How does a small protein hold on to a surface that mixes greasy side chains, charged groups and stretches of bare backbone? The hydrophobic parts gain from being covered, but every polar group taken out of water needs a new partner. That is the problem posed by this target, a bacterial gamma-butyrobetaine hydroxylase-like N-terminal domain-containing protein, to a 63-residue minibinder.

The target sequence: MIEPLQIVEESERELSIGWSDGTETSYTAAELRRACPCAGCIDEWTGKKILDEAQVPDDLTIKHTSIVGRYALNFHFSDGHDTGIFSFNFLRELK

The starting binder: PKVYTIDNPDETDLPQAGEFSDDNVDDLVRMEKRFPGQLRWLVKDGIISRRLYRRAMRKIRAQ

Computed backbone of the complex, before any changes:
């Protein structure tokens, strides 16, 4: 099982994750916001993206990161959005 | 830069992976109310069974 060993907010705009297999993935806040899997951003019935990604500014920041139940992250973005749960499996699959 | 590890989660009201069972369906209800759509992701990732998901969703609809 590949697990996140270390999660680093490199800056207010960039997050990186060191994985147990020795790999590292990096994400911008804007990238995470555009990929947000919550029901307001992705239609839970059709799987289609509701969010207009172009409305997410490239300079978006993360105000707060929380670890959820040892399996996911929740982010509070500078646009006020905080309803997404990003599982570590989901985060790996983004890359 | 801030550094986090999974051994010390900030969100303490939600069950950890491996704690999901028939005994904590109410925890799943709380999770879905706070984070709509989340239980579906837990099923997709194999963290909860479809049976447990349906039980939690029935309880939500009954409220």
């Amino acid at each position: 099982m590949i697990e996140p060993l270390q999660i680093v907010e490199e800056s207010e705009r960039e997050l990186s994750i060191g994985w147990s297999d020795g790999t590292e993935t990096s994400y911008t806040a804007a990238e995470l916001r555009r990929a947000c899997p919550c029901a307001g951003c992705i239609d839970e019935w059709t799987g289609k993206k509701i969010l207009d990604e172009a409305q997410v500014p490239d300079d978006l920041t993360i105000k707060h990161t929380s670890i959820v139940g040892r399996y996911a992250l929740n982010f509070h973005f500078s646009d006020g959005h905080d309803t997404g749960i990003f599982s570590f499996n989901f985060l790996r699959e983004l890359k | 830069p801030k550094v986090y590890t999974i051994d010390n989660p900030d969100e303490t009201d939600l069950p950890q992976a491996g704690e999901f069972s028939d005994d904590n369906v109410d925890d799943l209800v709380r999770m879905e109310k706070r984070f709509p759509g989340q239980l579906r992701w837990l099923v997709k990732d194999g963290i909860i069974s479809r049976r447990l998901y349906r039980r939690a969703m029935r309880k939500i609809r009954a409220q």

Every structure and outcome here is computed by modelling and comparing complexes, and nothing is measured. Each design edits the incumbent, the best binder so far, and its edits carry forward only if it takes that place. The first incumbent is the starting binder, which cannot be placed reliably on the target.

E11→Q/Q16→L/R40→W leaves predicted binding about the same. The edits remove two charges and add hydrophobic surface in a loop and the second helix, but the binder still has no clear position, so there are no contacts to interpret.

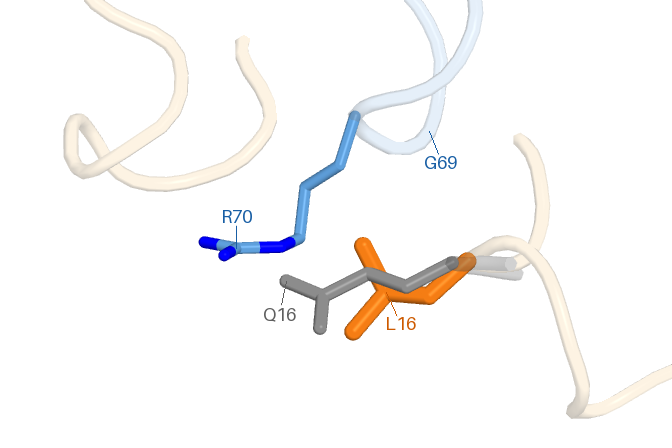
Binder edit Q16→L near target G69 and R70, with the old side chain gray, the new one orange and target residues blue. In every panel, a dashed line is a polar contact in that particular model; a bond that most other predictions lack is treated as absent in the text.

D10→T/Q16→T also makes little difference to predicted binding. Loop contacts do emerge, with binder T10 grazing target I67 and binder T16 resting against target G69 and R70. They bring no clear advantage, and the starting binder stays.

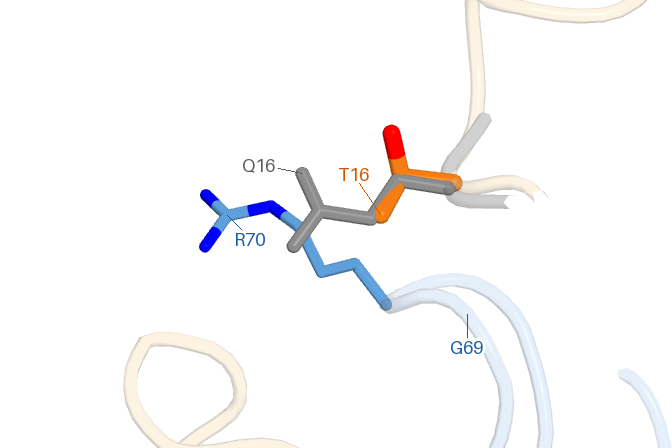
Q16→T beside target G69 and R70.

With D10→N/W41→Q, predicted binding is again essentially unchanged. Neutralizing a loop acid while making a helix aromatic polar leaves the binder's placement as uncertain as before.

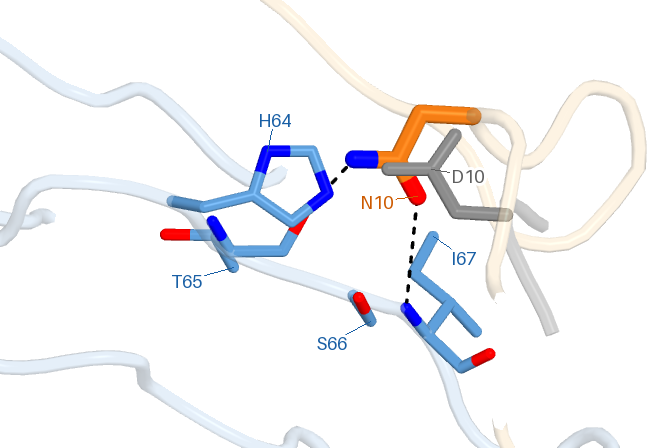
D10→N near target H64, T65, S66 and I67, with the old binder laid onto the new pose.

N8→Q/L14→F is predicted to boost binding and becomes the incumbent. The binder now has a defined position, in which its longer amide, Q8, lies against target I67. Binder F14 makes no consistent target contact, so any contribution may be indirect, perhaps through the shape of the loop.

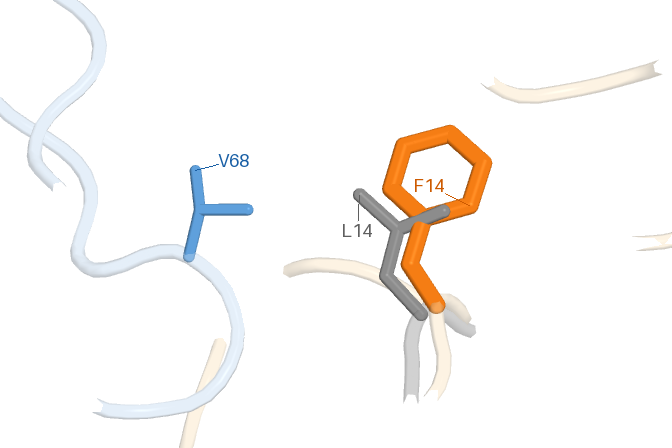
L14→F near target V68.

K2→R/E11→Q has no appreciable effect on predicted binding. Position 2, in the binder's strand, keeps its backbone hydrogen bond to target E9, which needs no particular side chain. Binder Q11 gives up the glutamate's hydrogen bonds to target H64 and S66. Contacts elsewhere come and go, possibly cancelling out.

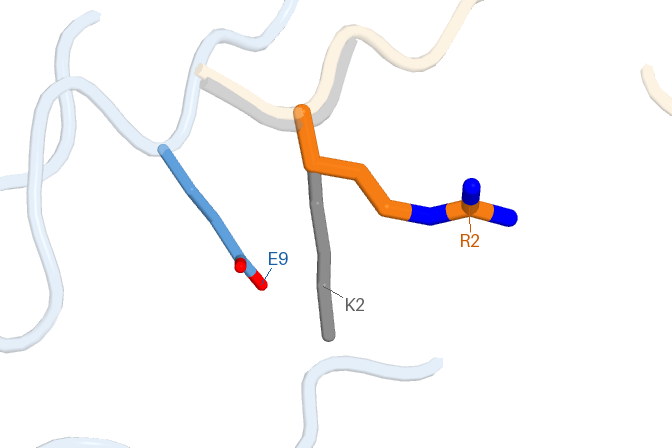
K2→R beside target E9.

K2→A/R34→G is predicted to diminish binding, and the binder loses its defined position. R34, in its first helix, had offered target D82 both a salt bridge and a hydrogen bond to the backbone. Glycine can replace neither and tends to loosen helices, a plausible cause, though the strand edit may share the blame.

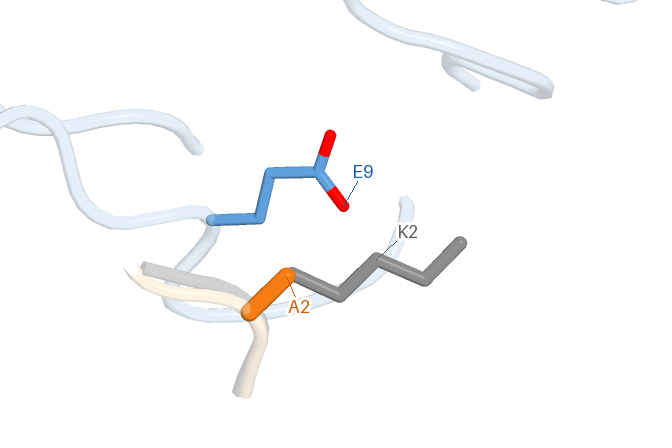
K2→A beside target E9.

D10→K/F35→Y/Q38→L/L42→M likewise diminishes predicted binding, leaving no dependable placement. In the incumbent, binder F35 nestles against target N74, T83 and I85, while binder Q38 hydrogen bonds to the backbone of target C38 and I85. An added hydroxyl or a branched leucine may fit poorly there, but the charge reversal at position 10 could matter as much.

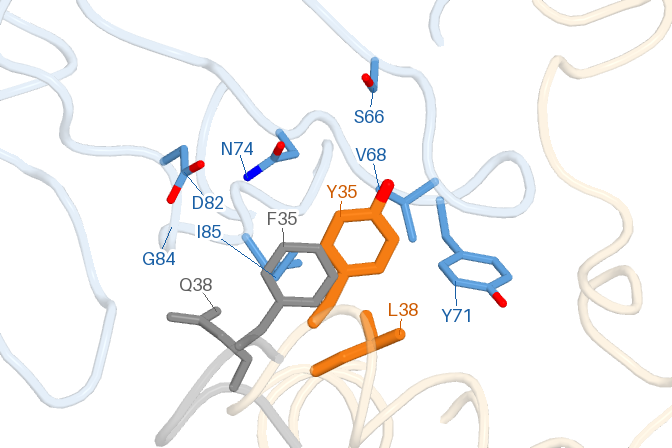
F35→Y/Q38→L among target V68, Y71, N74, D82, G84 and I85.

For E11→N/Q16→W/P36→Y/R40→Y, the prediction is diminished binding, with the binder's position unresolved. Binder E11 had hydrogen bonded to target H64 and S66, binder P36 to the backbone of target A39, and binder R40 to that of target E44. A shorter side chain at 11 and three new aromatics may disturb these geometrically demanding bonds.

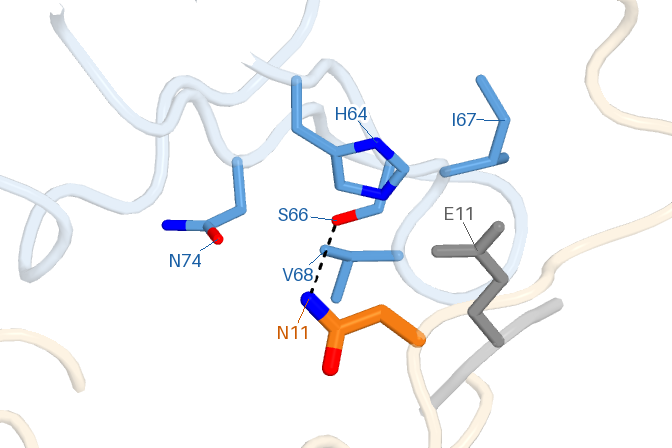
E11→N near target H64, S66, I67, V68 and N74.

P1→G/I6→P/D10→T/F20→W is predicted to boost binding, and all four edits carry forward. Binder P6 keeps the isoleucine's contacts with target P4 and F88 and adds target I7, suggesting that its compact ring suits this hydrophobic patch. Binder T10 meets target I67, where the aspartate had met target V68 and G69. Binder W20 only brushes target Y71, while binder D7 and M31 gain contacts with target R70 and I85, respectively.

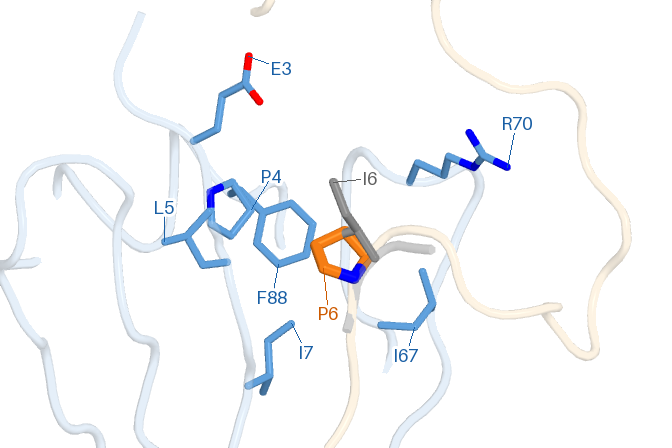
I6→P among target P4, I7, I67, R70 and F88.

M31→I/G37→R/Q38→L is expected to diminish binding sharply, and no reliable arrangement remains. Binder M31 and Q38 both lay against target I85, with binder G37 skimming target A39 and E44. Arginine may crowd this turn, and the branched replacements may fit badly. Leucine at 38 has now appeared in two setbacks, though never alone.

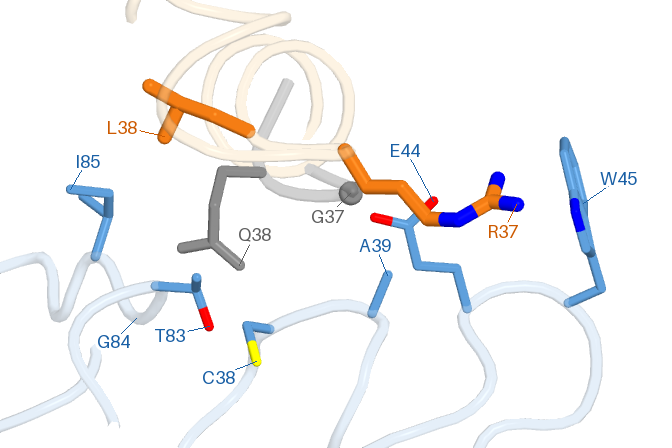
G37→R/Q38→L near target C38, A39, E44 and I85.

D7→Y/W20→R greatly diminishes predicted binding and also leaves the binder unplaced. Its D7 had lain against target R70, and its W20 at the edge of target Y71. Removing an acid and adding a positive charge near that arginine could be unfavorable, as could losing the ring at 20.

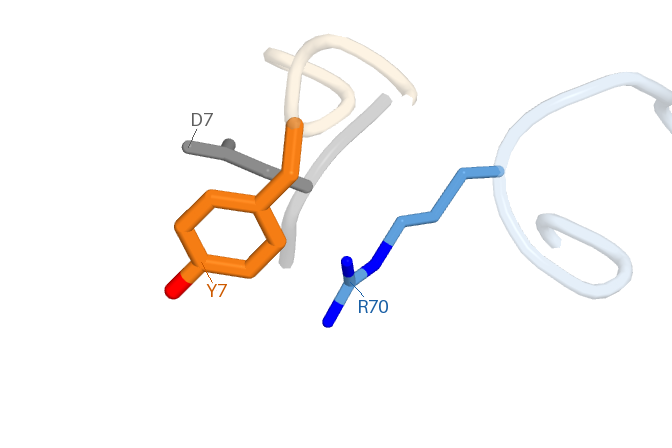
D7→Y beside target R70.

G1→P/D7→S/T10→D/W20→Y is predicted to diminish binding. New hydrogen bonds form, from binder D10 to the backbone of target V68 and from binder Y20 to target Y71. However, binder S7 scarcely reaches target R70, and other binder residues lose contacts with target P37, G69 and I85. The added bonds apparently fail to pay for the looser fit.

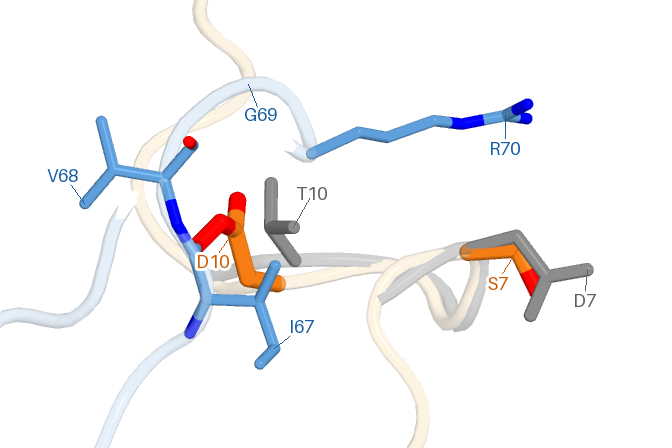
D7→S/T10→D along target I67, V68, G69 and R70.

P6→I/W20→F, a return to two starting residues, is predicted to diminish binding steeply. Binder F20 touches target Y71 as lightly as tryptophan did, but binder I6 misses target I7, and contacts with target R70 and I85 fall away elsewhere. This points toward the proline, which may hold the loop in shape, although the two edits are not separated.

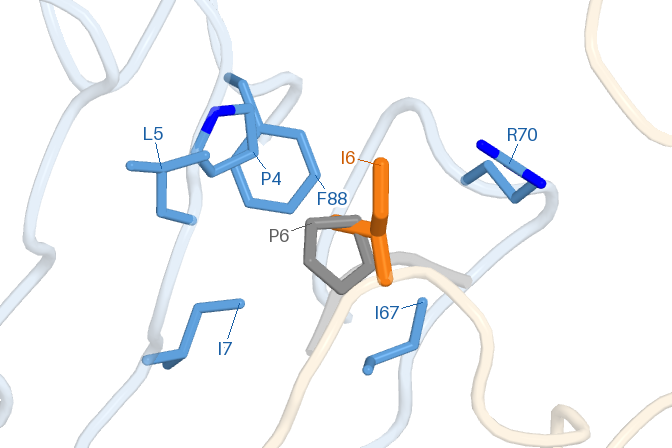
P6→I among target P4, I7, R70 and F88.

With Y4→K/D7→F/G37→L, predicted binding is greatly diminished. Binder Y4 had paired its backbone with target I7, covered target T65 and hydrogen bonded to target E9. Now the binder shifts: its F7 takes over the pairing with target I7, and its K2 loses the backbone bond to target E9. The tyrosine probably helps keep the two strands in register.

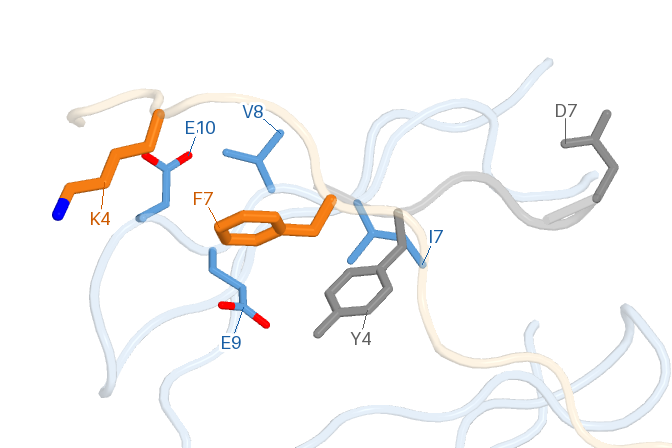
Y4→K/D7→F along target I7, V8, E9 and E10, with the old binder laid onto the new pose.

Q16→I/M31→D is predicted to diminish binding severely, with no trustworthy placement left. Isoleucine cannot reproduce the glutamine's hydrogen bond to target R70. Aspartate puts a charge where binder M31 met the hydrophobic target I85, and burying it there would probably be costly.

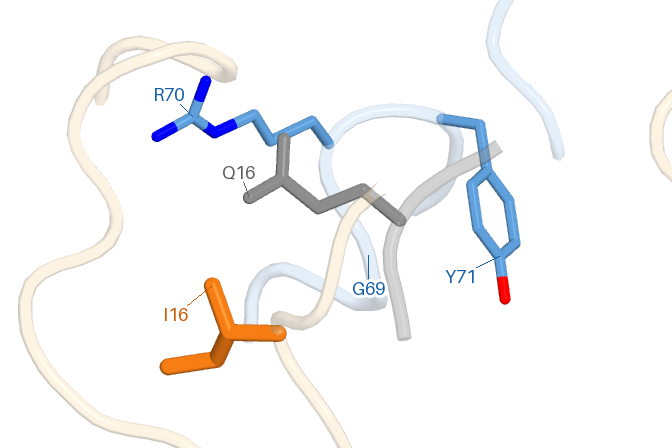
Q16→I near target G69, R70 and Y71, with the variant laid onto the earlier design's pose.

P6→A/G37→N/L42→R/I47→R also strongly diminishes predicted binding, and the binder's position becomes uncertain. Its L42 and I47 had both leaned on target Y71, so two hydrophobic contacts give way to charged side chains. Alanine at 6 also offers less surface and rigidity than proline. Either change could account for the loss, as could the bulkier residue at 37.

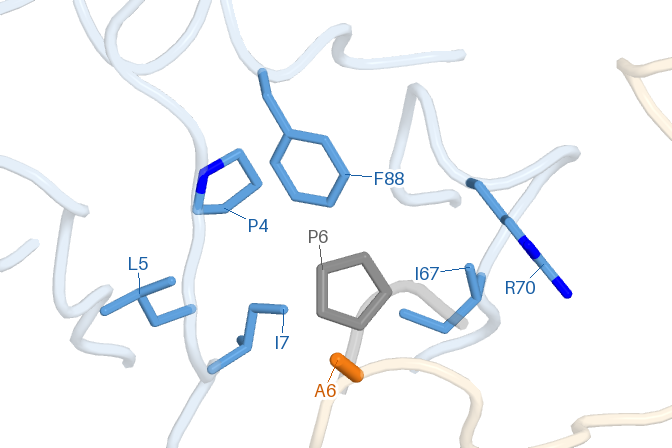
P6→A near target P4, I7 and F88, with the variant laid onto the earlier design's pose.

D13→G/Q38→A/W41→Y is predicted to boost binding greatly and takes over as the incumbent. In the second helix, binder A38 retains only the contact with target I85, and binder Y41 covers target P37 and F90 as tryptophan did. Both positions give up hydrogen bonds to the target backbone, so the local contacts do not readily explain the gain. Smaller side chains may let the helix settle more comfortably. Binder G13 has no lasting target contact, but its flexibility may allow the new hydrogen bond from the backbone of binder P15 to target Y71.

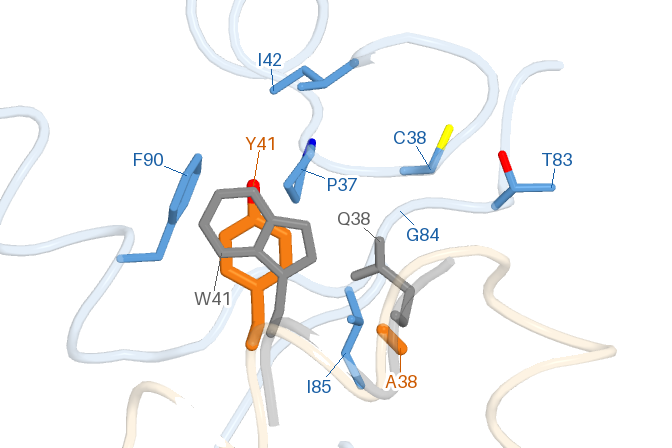
Q38→A/W41→Y among target P37, C38, I85 and F90.

P6→L/P15→K/Q16→E diminishes predicted binding. Binder E16 gains a salt bridge with target R70, and binder K15 preserves the backbone bond to target Y71. Binder L6 also reaches target R70 but, like isoleucine, misses target I7, while binder D7 loses its contact with that arginine. Removing two prolines may loosen the loop more than a salt bridge can offset.

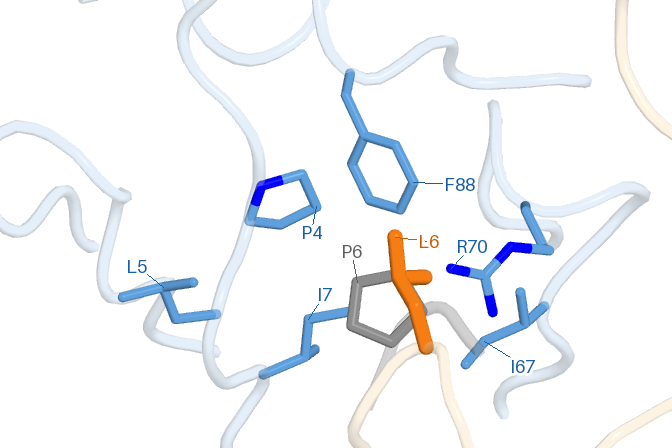
P6→L among target P4, I7, R70 and F88.

D7→Q/Q16→T is predicted to boost binding, and both edits are kept. Where the aspartate simply lay against target R70, binder Q7 hydrogen bonds to it through its own backbone. Binder T16 stays against target G69 and R70 without the glutamine's hydrogen bond, and binder W20 gains one to target Y71. Q16→T was earlier part of a neutral design, so any benefit from it may depend on its surroundings.

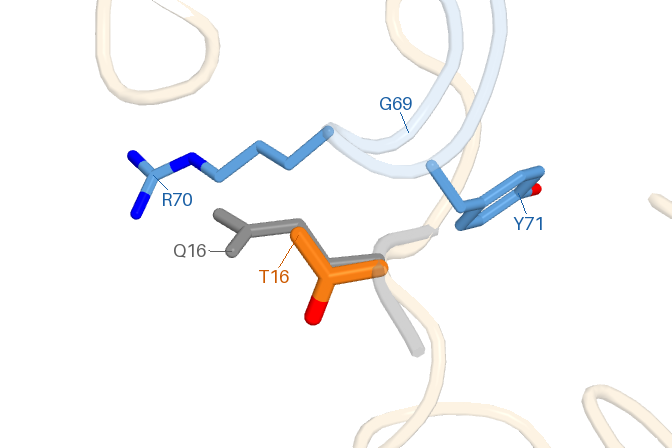
Q16→T beside target G69, R70 and Y71.

This last incumbent is the best design overall, with a confidently modelled interface and far better predicted binding than the start: GKVYTPQQPTETGFPTAGEWSDDNVDDLVRMEKRFPGALRYLVKDGIISRRLYRRAMRKIRAQ

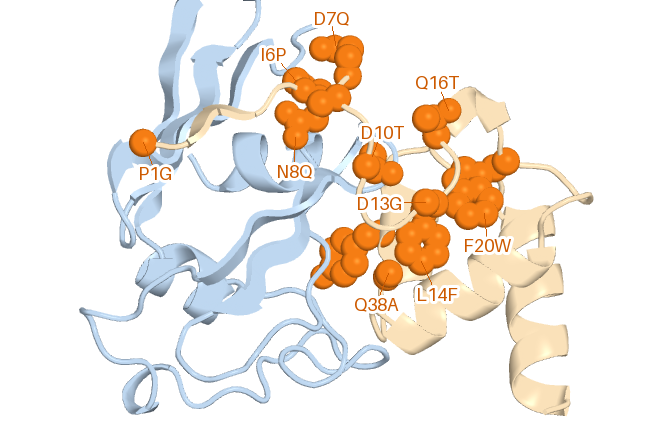
The final complex, with the target pale blue, the binder pale orange and side chains that differ from the start as orange spheres.

What the predictions favor begins with a binder strand that pairs with target I7 and E9 through positions 4 and 2. Tyrosine suits 4, either lysine or arginine serves at 2, and proline is preferred at 6, against target P4, I7 and F88. The following loop meets target I67 through Q8 and T10, hydrogen bonds to target H64 and S66 through E11, and engages target R70 and Y71 with glutamine at 7, threonine at 16 and tryptophan at 20.

In and around the helices, the favored binder places hydrophobic M31, F35 and a small A38 on target I85, aromatic Y41 on target P37 and F90, and aliphatic L42 and I47 on target Y71. Its basic R34 and K44 pair with target D82 and E93. Since every design combines edits, these preferences are inferences. The predictions argue against charges at binder positions 4, 20, 31, 42 and 47, aromatics at 7, larger replacements for glycine at 37, and leucine at 38, and against gaining a hydrogen bond or salt bridge at the expense of a close fit.